The target was the lumazine-binding protein from Flavobacteriaceae.

Target sequence: MMRYILVLFLLVSFRLNAQTDDEIAAKQAVVQFFEGFHKKDSTLMQEVVHKDIILQTTYINKKGEATLRNQDAKGFIKAVVSRAETPIWTEKILSYNVQVDGNMANVWTPYEFWLDGKFLHCGVNSFQLFKDNGKWKIIYLIDTRRKDDCQE

Starting minibinder sequence: SKEEAFNLMDQVIALRAQILRMRRRGEDPSELEAEYEALDEEYDKAEEELDEEDKSIFWLLKDLLEFYVLEHIDNEEDYSYYFRSFASILGLN

Predicted structure:
């Protein structure tokens, strides 16, 4: 009886450590994405972006209508990395909320966007990730954007 | 063309800023609003003719400038500095 209890304890402990490691790794993929964003480094960004990534934005348009826009990921990365040295683009990430299930993860990041230290908009990024040959890669990103009712 | 869309973006944003300032001052922007809507529609047509990569770049840049004028309407800074800084992303300057 004691022998089986010890084996069960070791097996449970091993699985808890693997789950924690995956949460850290999934978060770090998103952290690296934003590091690449701020450094204008396409290599850093592309290392954590899956080739089949889907990129979308949802917002309320000038007519008050809920709108969903598909974005081209190559265009987004090009805009980020090709920007001039000034004005400074800052994605201020307020928090990282991570969930992992097997080879799938979600990272929820409330954010603010600033240009040369001037606030522009806020919202949330919702990242979906896939563990591709031991590496977490972003497969889907949708954000909201607005100027009012920002998270604190 | 990218040049056409870029020039229209400038005009649309400048007109948006003027309308917002008029409203702040209690002035009636109705004539400018009609002009703005027509110009914004012309911009949308020019954007739609671009390839998917350029559409996304133009949309992102216009969105950033629109947030800038909404948030910083009281700052009489020349937004054209920020607009011109975006030309490098498009290879236009």
């Amino acid at each position: 009886m004691m022998r089986y209890i010890l084996v069960l304890f070791l097996l449970v402990s091993f699985r808890l450590n693997a789950q924690t490691d995956d949460e850290i790794a999934a978060k770090q993929a998103v952290v690296q994405f934003f590091e690449g964003f701020h450094k204008k480094d396409s290599t850093l960004m592309q290392e954590v972006v899956h080739k089949d990534i889907i990129l979308q934005t949802t917002y309320i348009n000038k007519k008050g209508e809920a709108t969903l826009r598909n974005q081209d990921a190559k265009g987004f990365i090009k805009a980020v990395v090709s920007r001039a040295e000034t004005p400074i683009w800052t994605e201020k990430i307020l928090s990282y909320n991570v969930q992992v299930d097997g080879n799938m993860a979600n990272v929820w990041t409330p954010y603010e966007f600033w240009l040369d230290g001037k606030f522009l908009h806020c919202g949330v990024n919702s990242f979906q990730l896939f563990k591709d040959n031991g590496k977490w890669k972003i497969i889907y990103l949708i954000d909201t954007r607005r100027k009012d009712d920002c998270q604190e | 063309s990218k040049e056409e869309a870029f020039n229209l973006m400038d005009q649309v944003i400048a007109l948006r800023a003027q309308i917002l300032r008029m409203r702040r001052r209690g002035e009636d922007p109705s004539e400018l609003e009609a002009e703005y809507e027509a110009l914004d529609e012309e911009y949308d047509k020019a954007e739609e003719e671009l390839d998917e990569e350029d559409k996304s770049i133009f949309w992102l840049l216009k969105d950033l400038l629109e947030f800038y004028v909404l948030e910083h309407i009281d700052n009489e800074e020349d937004y054209s500095y920020y607009f011109r800084s975006f030309a490098s992303i498009l290879g236009l300057n």

All structures and outcomes described here were computed, and none was measured in an experiment.

The first design made two swaps in the binder, E53D and Y81F. E53 had touched target G75 and formed a salt bridge with target K78, while Y81 had hydrogen-bonded to target T86. Compared with the starting binder, this design showed a large loss of predicted affinity. F81 lost the hydrogen bond and met target L115 instead. D53 probably fell short of target K78 while remaining near the like charge of target D72.

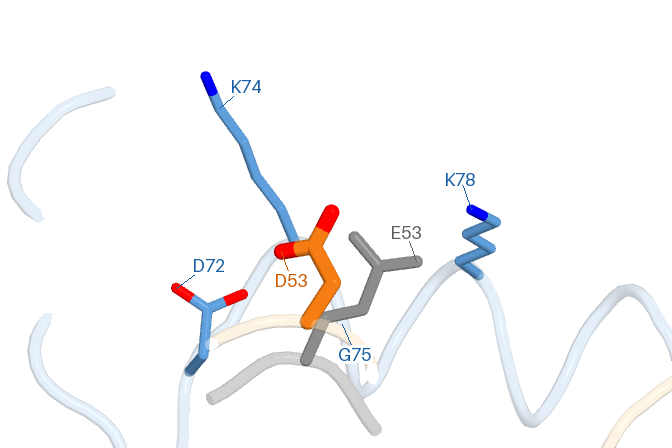
E53D is shown with target D72, G75 and K78, with the old side chain gray, the new one orange and target residues blue. These views use one predicted model apiece and draw its polar contacts as dashes; some don't hold up in repeat predictions, and the text doesn't count them.

E47A and D63P replaced binder acids that had formed salt bridges with target R69 and R145, respectively. Introducing them was predicted to raise binding, and both were carried forward. Neither new residue made steady contact, but the binder shifted, pairing its E48 with target R69 and bringing its E52 against target D72. Proline may have helped by reshaping helix 3, though neither swap was tested alone.

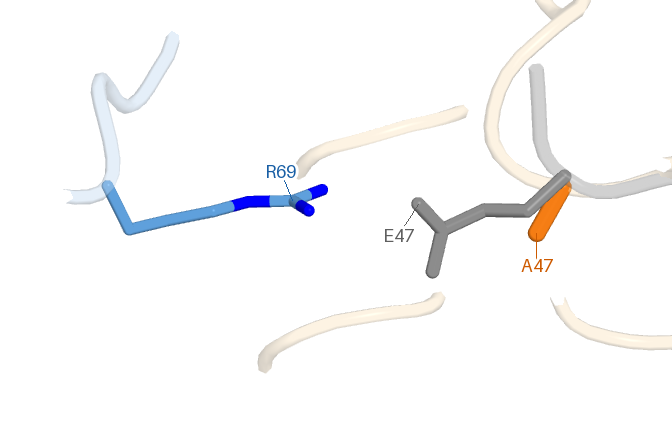
E47A is shown with target R69.

The next design combined E52Y, I57M, F67H and Y82V. E52 had touched target D72, I57 target G75 and K78, F67 target L115, K118 and L120, and Y82 target P87. The swaps left the modelled hold looser than that of the running best. Y52 and H67 gained hydrogen bonds to the target backbone, but M57 moved off target K78, and binder E53 lost its salt bridge there. Polar histidine may also have suited the target's leucines less well than phenylalanine.

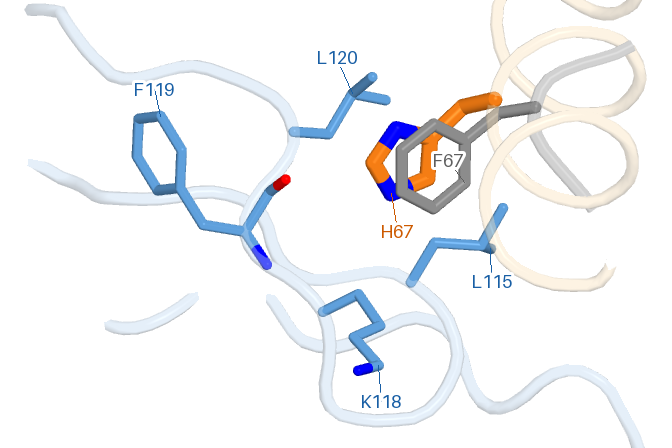
F67H is shown with target L115, K118, F119 and L120.

E53H and L64F changed the binder's acidic partner for target K78 and a leucine resting on target W89 and F113. Against the running best, this binder showed a large loss of predicted affinity. H53 formed no salt bridge, while F64 additionally reached target L115 and L120. The missing charge pair was a likely cost, and the bulkier ring may have fitted poorly despite its wider reach.

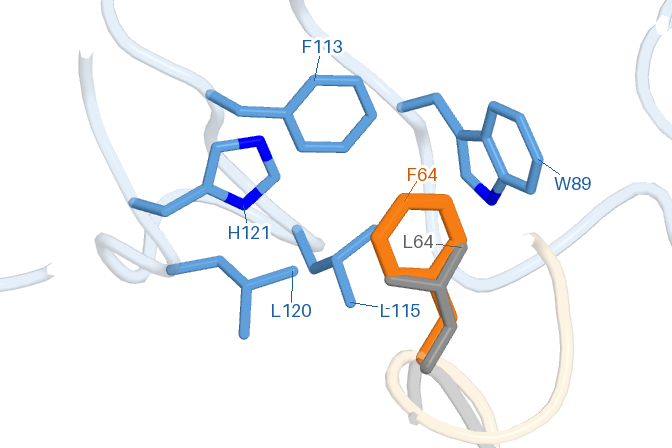
L64F is shown with target W89, F113, L115 and L120.

I57L and F67M came next. I57 had lain against target G75 and K78, and F67 against target L115, K118 and L120. Introducing the pair lowered predicted binding sharply. L57 traded target K78 for A79, and M67 no longer reached target L115. Both replacements were hydrophobic, which suggested that shape mattered at one or both sites.

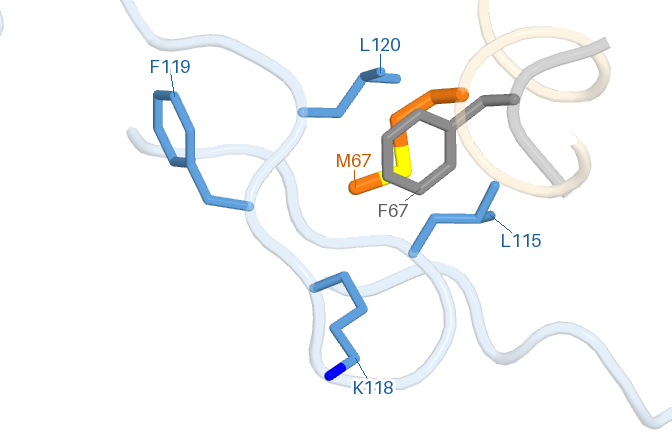
F67M is shown with target L115, K118 and L120.

Another design carried E52P, S56L, L64K and F67Y. E52 had touched target D72, S56 had hydrogen-bonded to target Q71 and the D72 backbone, and L64 and F67 had covered the target's hydrophobic patch around F113 and L120. The computed hold became looser. P52 and Y67 kept the old partners, but L56 lacked the hydroxyl for those hydrogen bonds. K64 also put a positive charge among hydrophobic groups and near target R145, probably an unfavorable setting.

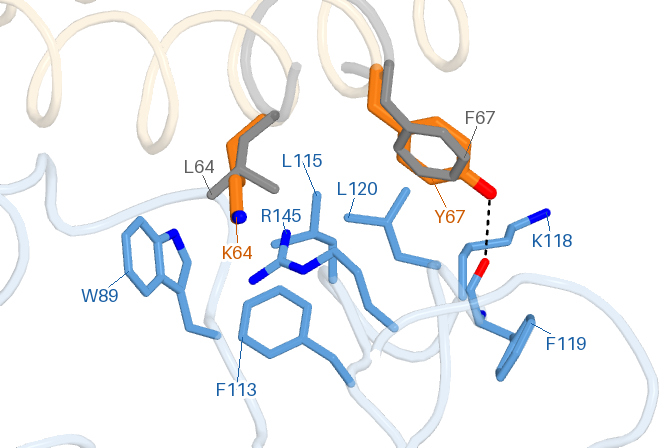
L64K and F67Y are shown with target W89, F113, L115, L120 and R145.

E52W and F67L altered the binder's contact with target D72 and its ring against target L115, K118 and L120. Relative to the running best, predicted affinity fell steeply. W52 spread across target N70, Q71 and D72, but L67 retained only target L120, and salt bridges to target K62 and R69 disappeared. Leucine seemed unable to cover the patch as the ring had.

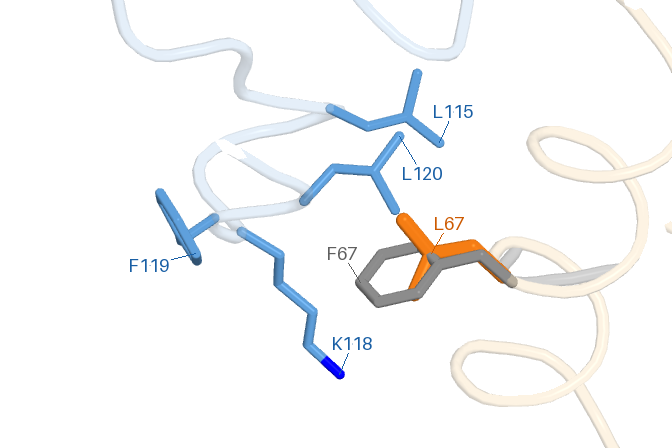
F67L is shown with target L115, K118 and L120.

Y68V and I89R replaced binder residues that had touched target P87 and S82, respectively. Introducing them was predicted to lower binding greatly. V68 still met target P87, while R89 extended along target S82, R83 and A84 and approached target K40. Repulsion from that lysine may have contributed.

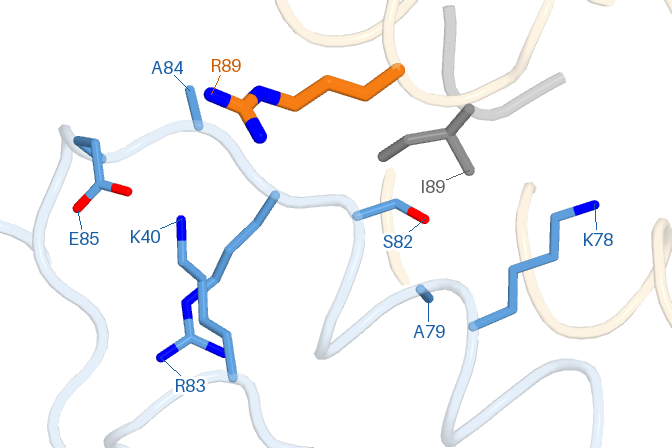
I89R is shown with target K40, S82, R83 and A84.

A47E, W59F, L61Y and D78E were then tried together. Binder A47 and D78 had made no lasting contact, W59 had lain against target T57, Y59, R69, Q71 and R145, and L61 against target A79 and W89. The swaps tightened the modelled hold, and this design became the running best. Restored E47 took over the salt bridge to target R69 from binder E48, F59 kept all its partners except target R145, and E78 stayed clear. Y61 preserved the leucine's packing and added a hydrogen bond to the backbone of target A79, a plausible benefit that this design did not isolate.

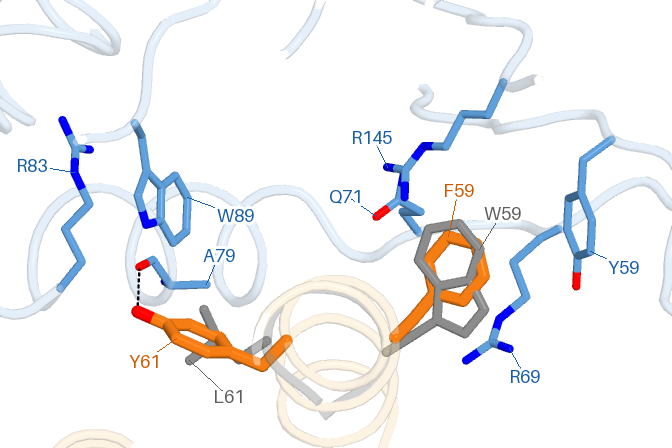
W59F and L61Y are shown with target Y59, R69, Q71, A79 and W89.

V12A, R24K, E41D and N75D all changed binder residues without a persistent target contact. Compared with the running best, the resulting binder showed essentially no change in predicted affinity, and the swaps were not kept. Only D41 engaged the target, through a salt bridge with its K62. Such pairs can add little when water competes for the charges.

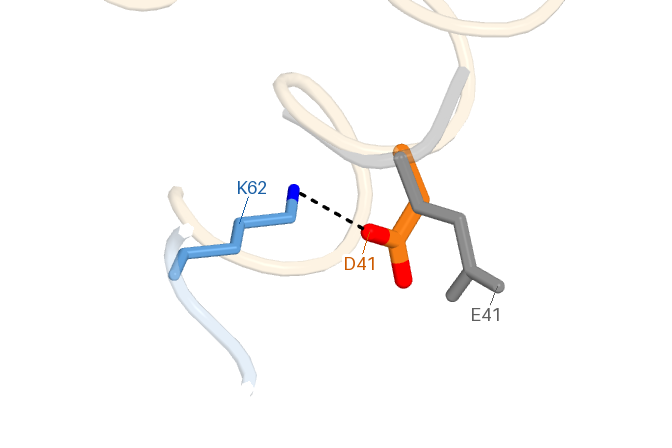
E41D is shown with target K62.

S56T and L60I sat about a turn apart on binder helix 3. S56 had touched target G75 and hydrogen-bonded to the backbone of target D72, while L60 had met target F76 and W89. Introducing the swaps raised predicted binding, and both were kept. T56 preserved the hydrogen bond and reached target Q71 and F76, while I60 added target A79. Together, these side chains, which branch close to the backbone, probably filled the space more snugly.

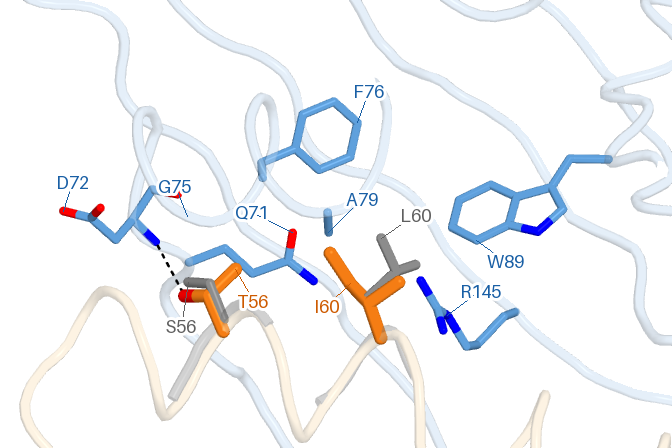
S56T and L60I are shown with target Q71, D72, F76, A79 and W89.

Y61F and Y82R replaced the binder tyrosines that had bonded to the backbone of target A79 and rested on target P87, respectively. They left the predicted hold looser. F61 retained its packing but lost the hydrogen bond, while R82 took over from binder Y81 at target T86. The result was consistent with a useful role for the Y61 hydroxyl, though R82 could have shared the blame.

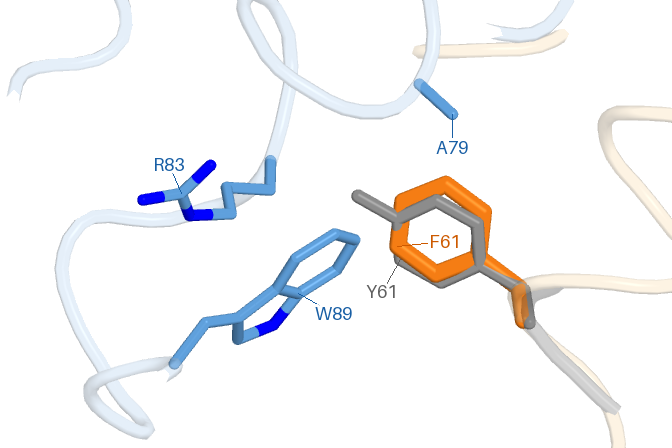
Y61F is shown with target A79, R83 and W89.

Y61R and Y68A changed the tyrosine against target A79 and W89 and another beside target P87. This binder showed a loss of predicted affinity relative to the running best. R61 lay along target A79, R83 and W89 without the backbone hydrogen bond, and A68 only grazed target P87 and L115. Either the missing bond or the reduced packing could have explained the decline.

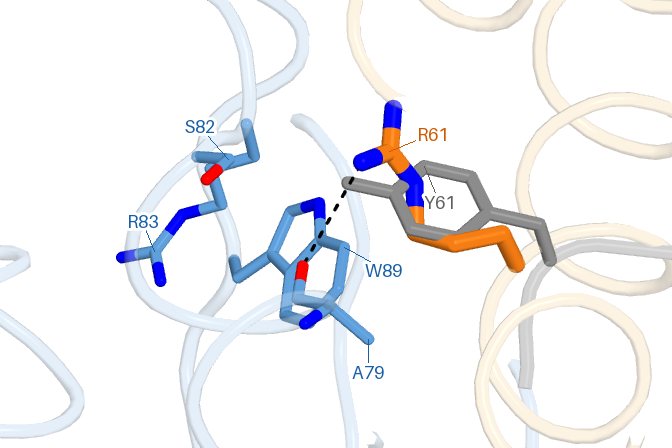
Y61R is shown with target A79, S82, R83 and W89.

I60M and Y81H followed. I60 had nestled against target F76, A79 and W89, and Y81 had hydrogen-bonded to target T86. Introducing them left predicted binding about the same, so the running best stood. M60 kept the same partners, whereas H81 had no stable contact. Unless the swaps offset each other, methionine was tolerated and the bonds to target T86 mattered little.

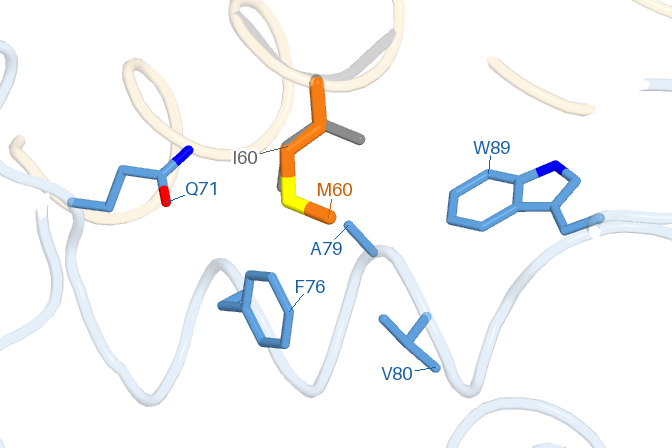
I60M is shown with target F76, A79 and W89.

I60V and L64F altered neighbors on binder helix 3 that had shared target W89, with I60 also touching target F76 and A79, and L64 target F113. The swaps loosened the modelled hold. V60 kept its partners, F64 again reached target L115 and L120, and binder Y81 left target T86. Valine may have underfilled its site, or phenylalanine crowded its own, but the contacts did not settle which.

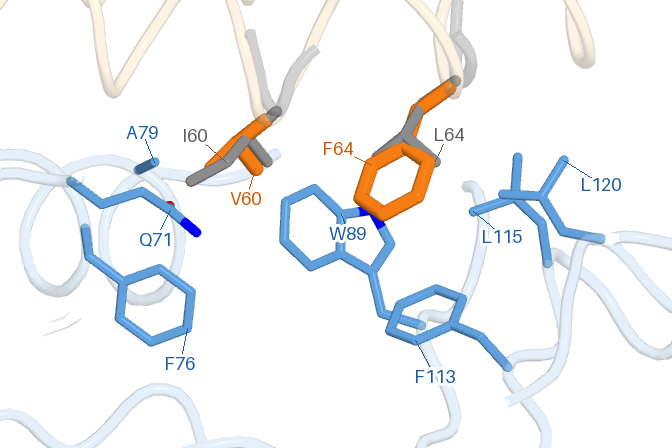
L64F and I60V are shown with target F76, A79, W89, F113 and L120.

The best design overall carried S56T, W59F, L60I, L61Y, D63P and D78E. It was predicted to bind far better than the starting binder, and its interface was modelled with confidence.

Final sequence: SKEEAFNLMDQVIALRAQILRMRRRGEDPSELEAEYEALDEEYDKAEEELDEEDKTIFFIYKPLLEFYVLEHIDNEEEYSYYFRSFASILGLN

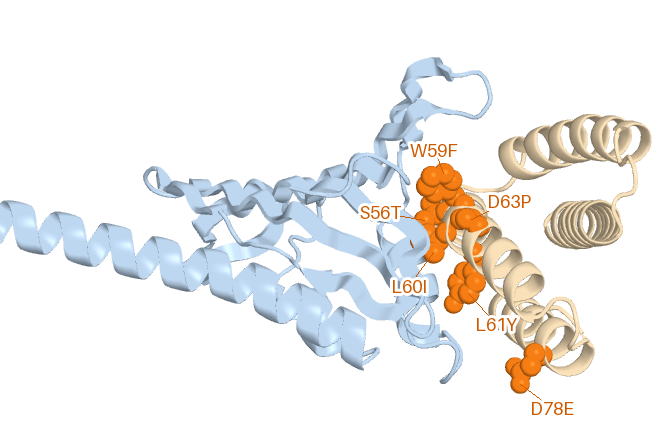
The final complex is shown with the target pale blue, the binder pale orange and side chains that differ from the start as orange spheres.

The predictions favored an interface carried by binder helix 3, with hydrophobic side chains of the right size: isoleucine or methionine at 60 against target F76, A79 and W89, leucine at 64 against target W89 and F113, and phenylalanine at 67 across target L115, K118 and L120. Isoleucine at 57 and aromatic rings at 59 and 68 extended the packing, and proline at 63 accompanied a favorable shift in pose. Threonine at 56 and tyrosine at 61 combined packing with hydrogen bonds to the target backbone. Binder acids matched target K62, R69 and K78, with glutamate at 53 long enough to reach the last.

Because swaps always came in groups, the warnings remained inferences. The predictions disfavored shortening or neutralizing binder E53, losing the hydroxyl at 56 or 61, enlarging L64, replacing F67, and placing positive charge at binder positions 64 or 89, near target R145 and K40.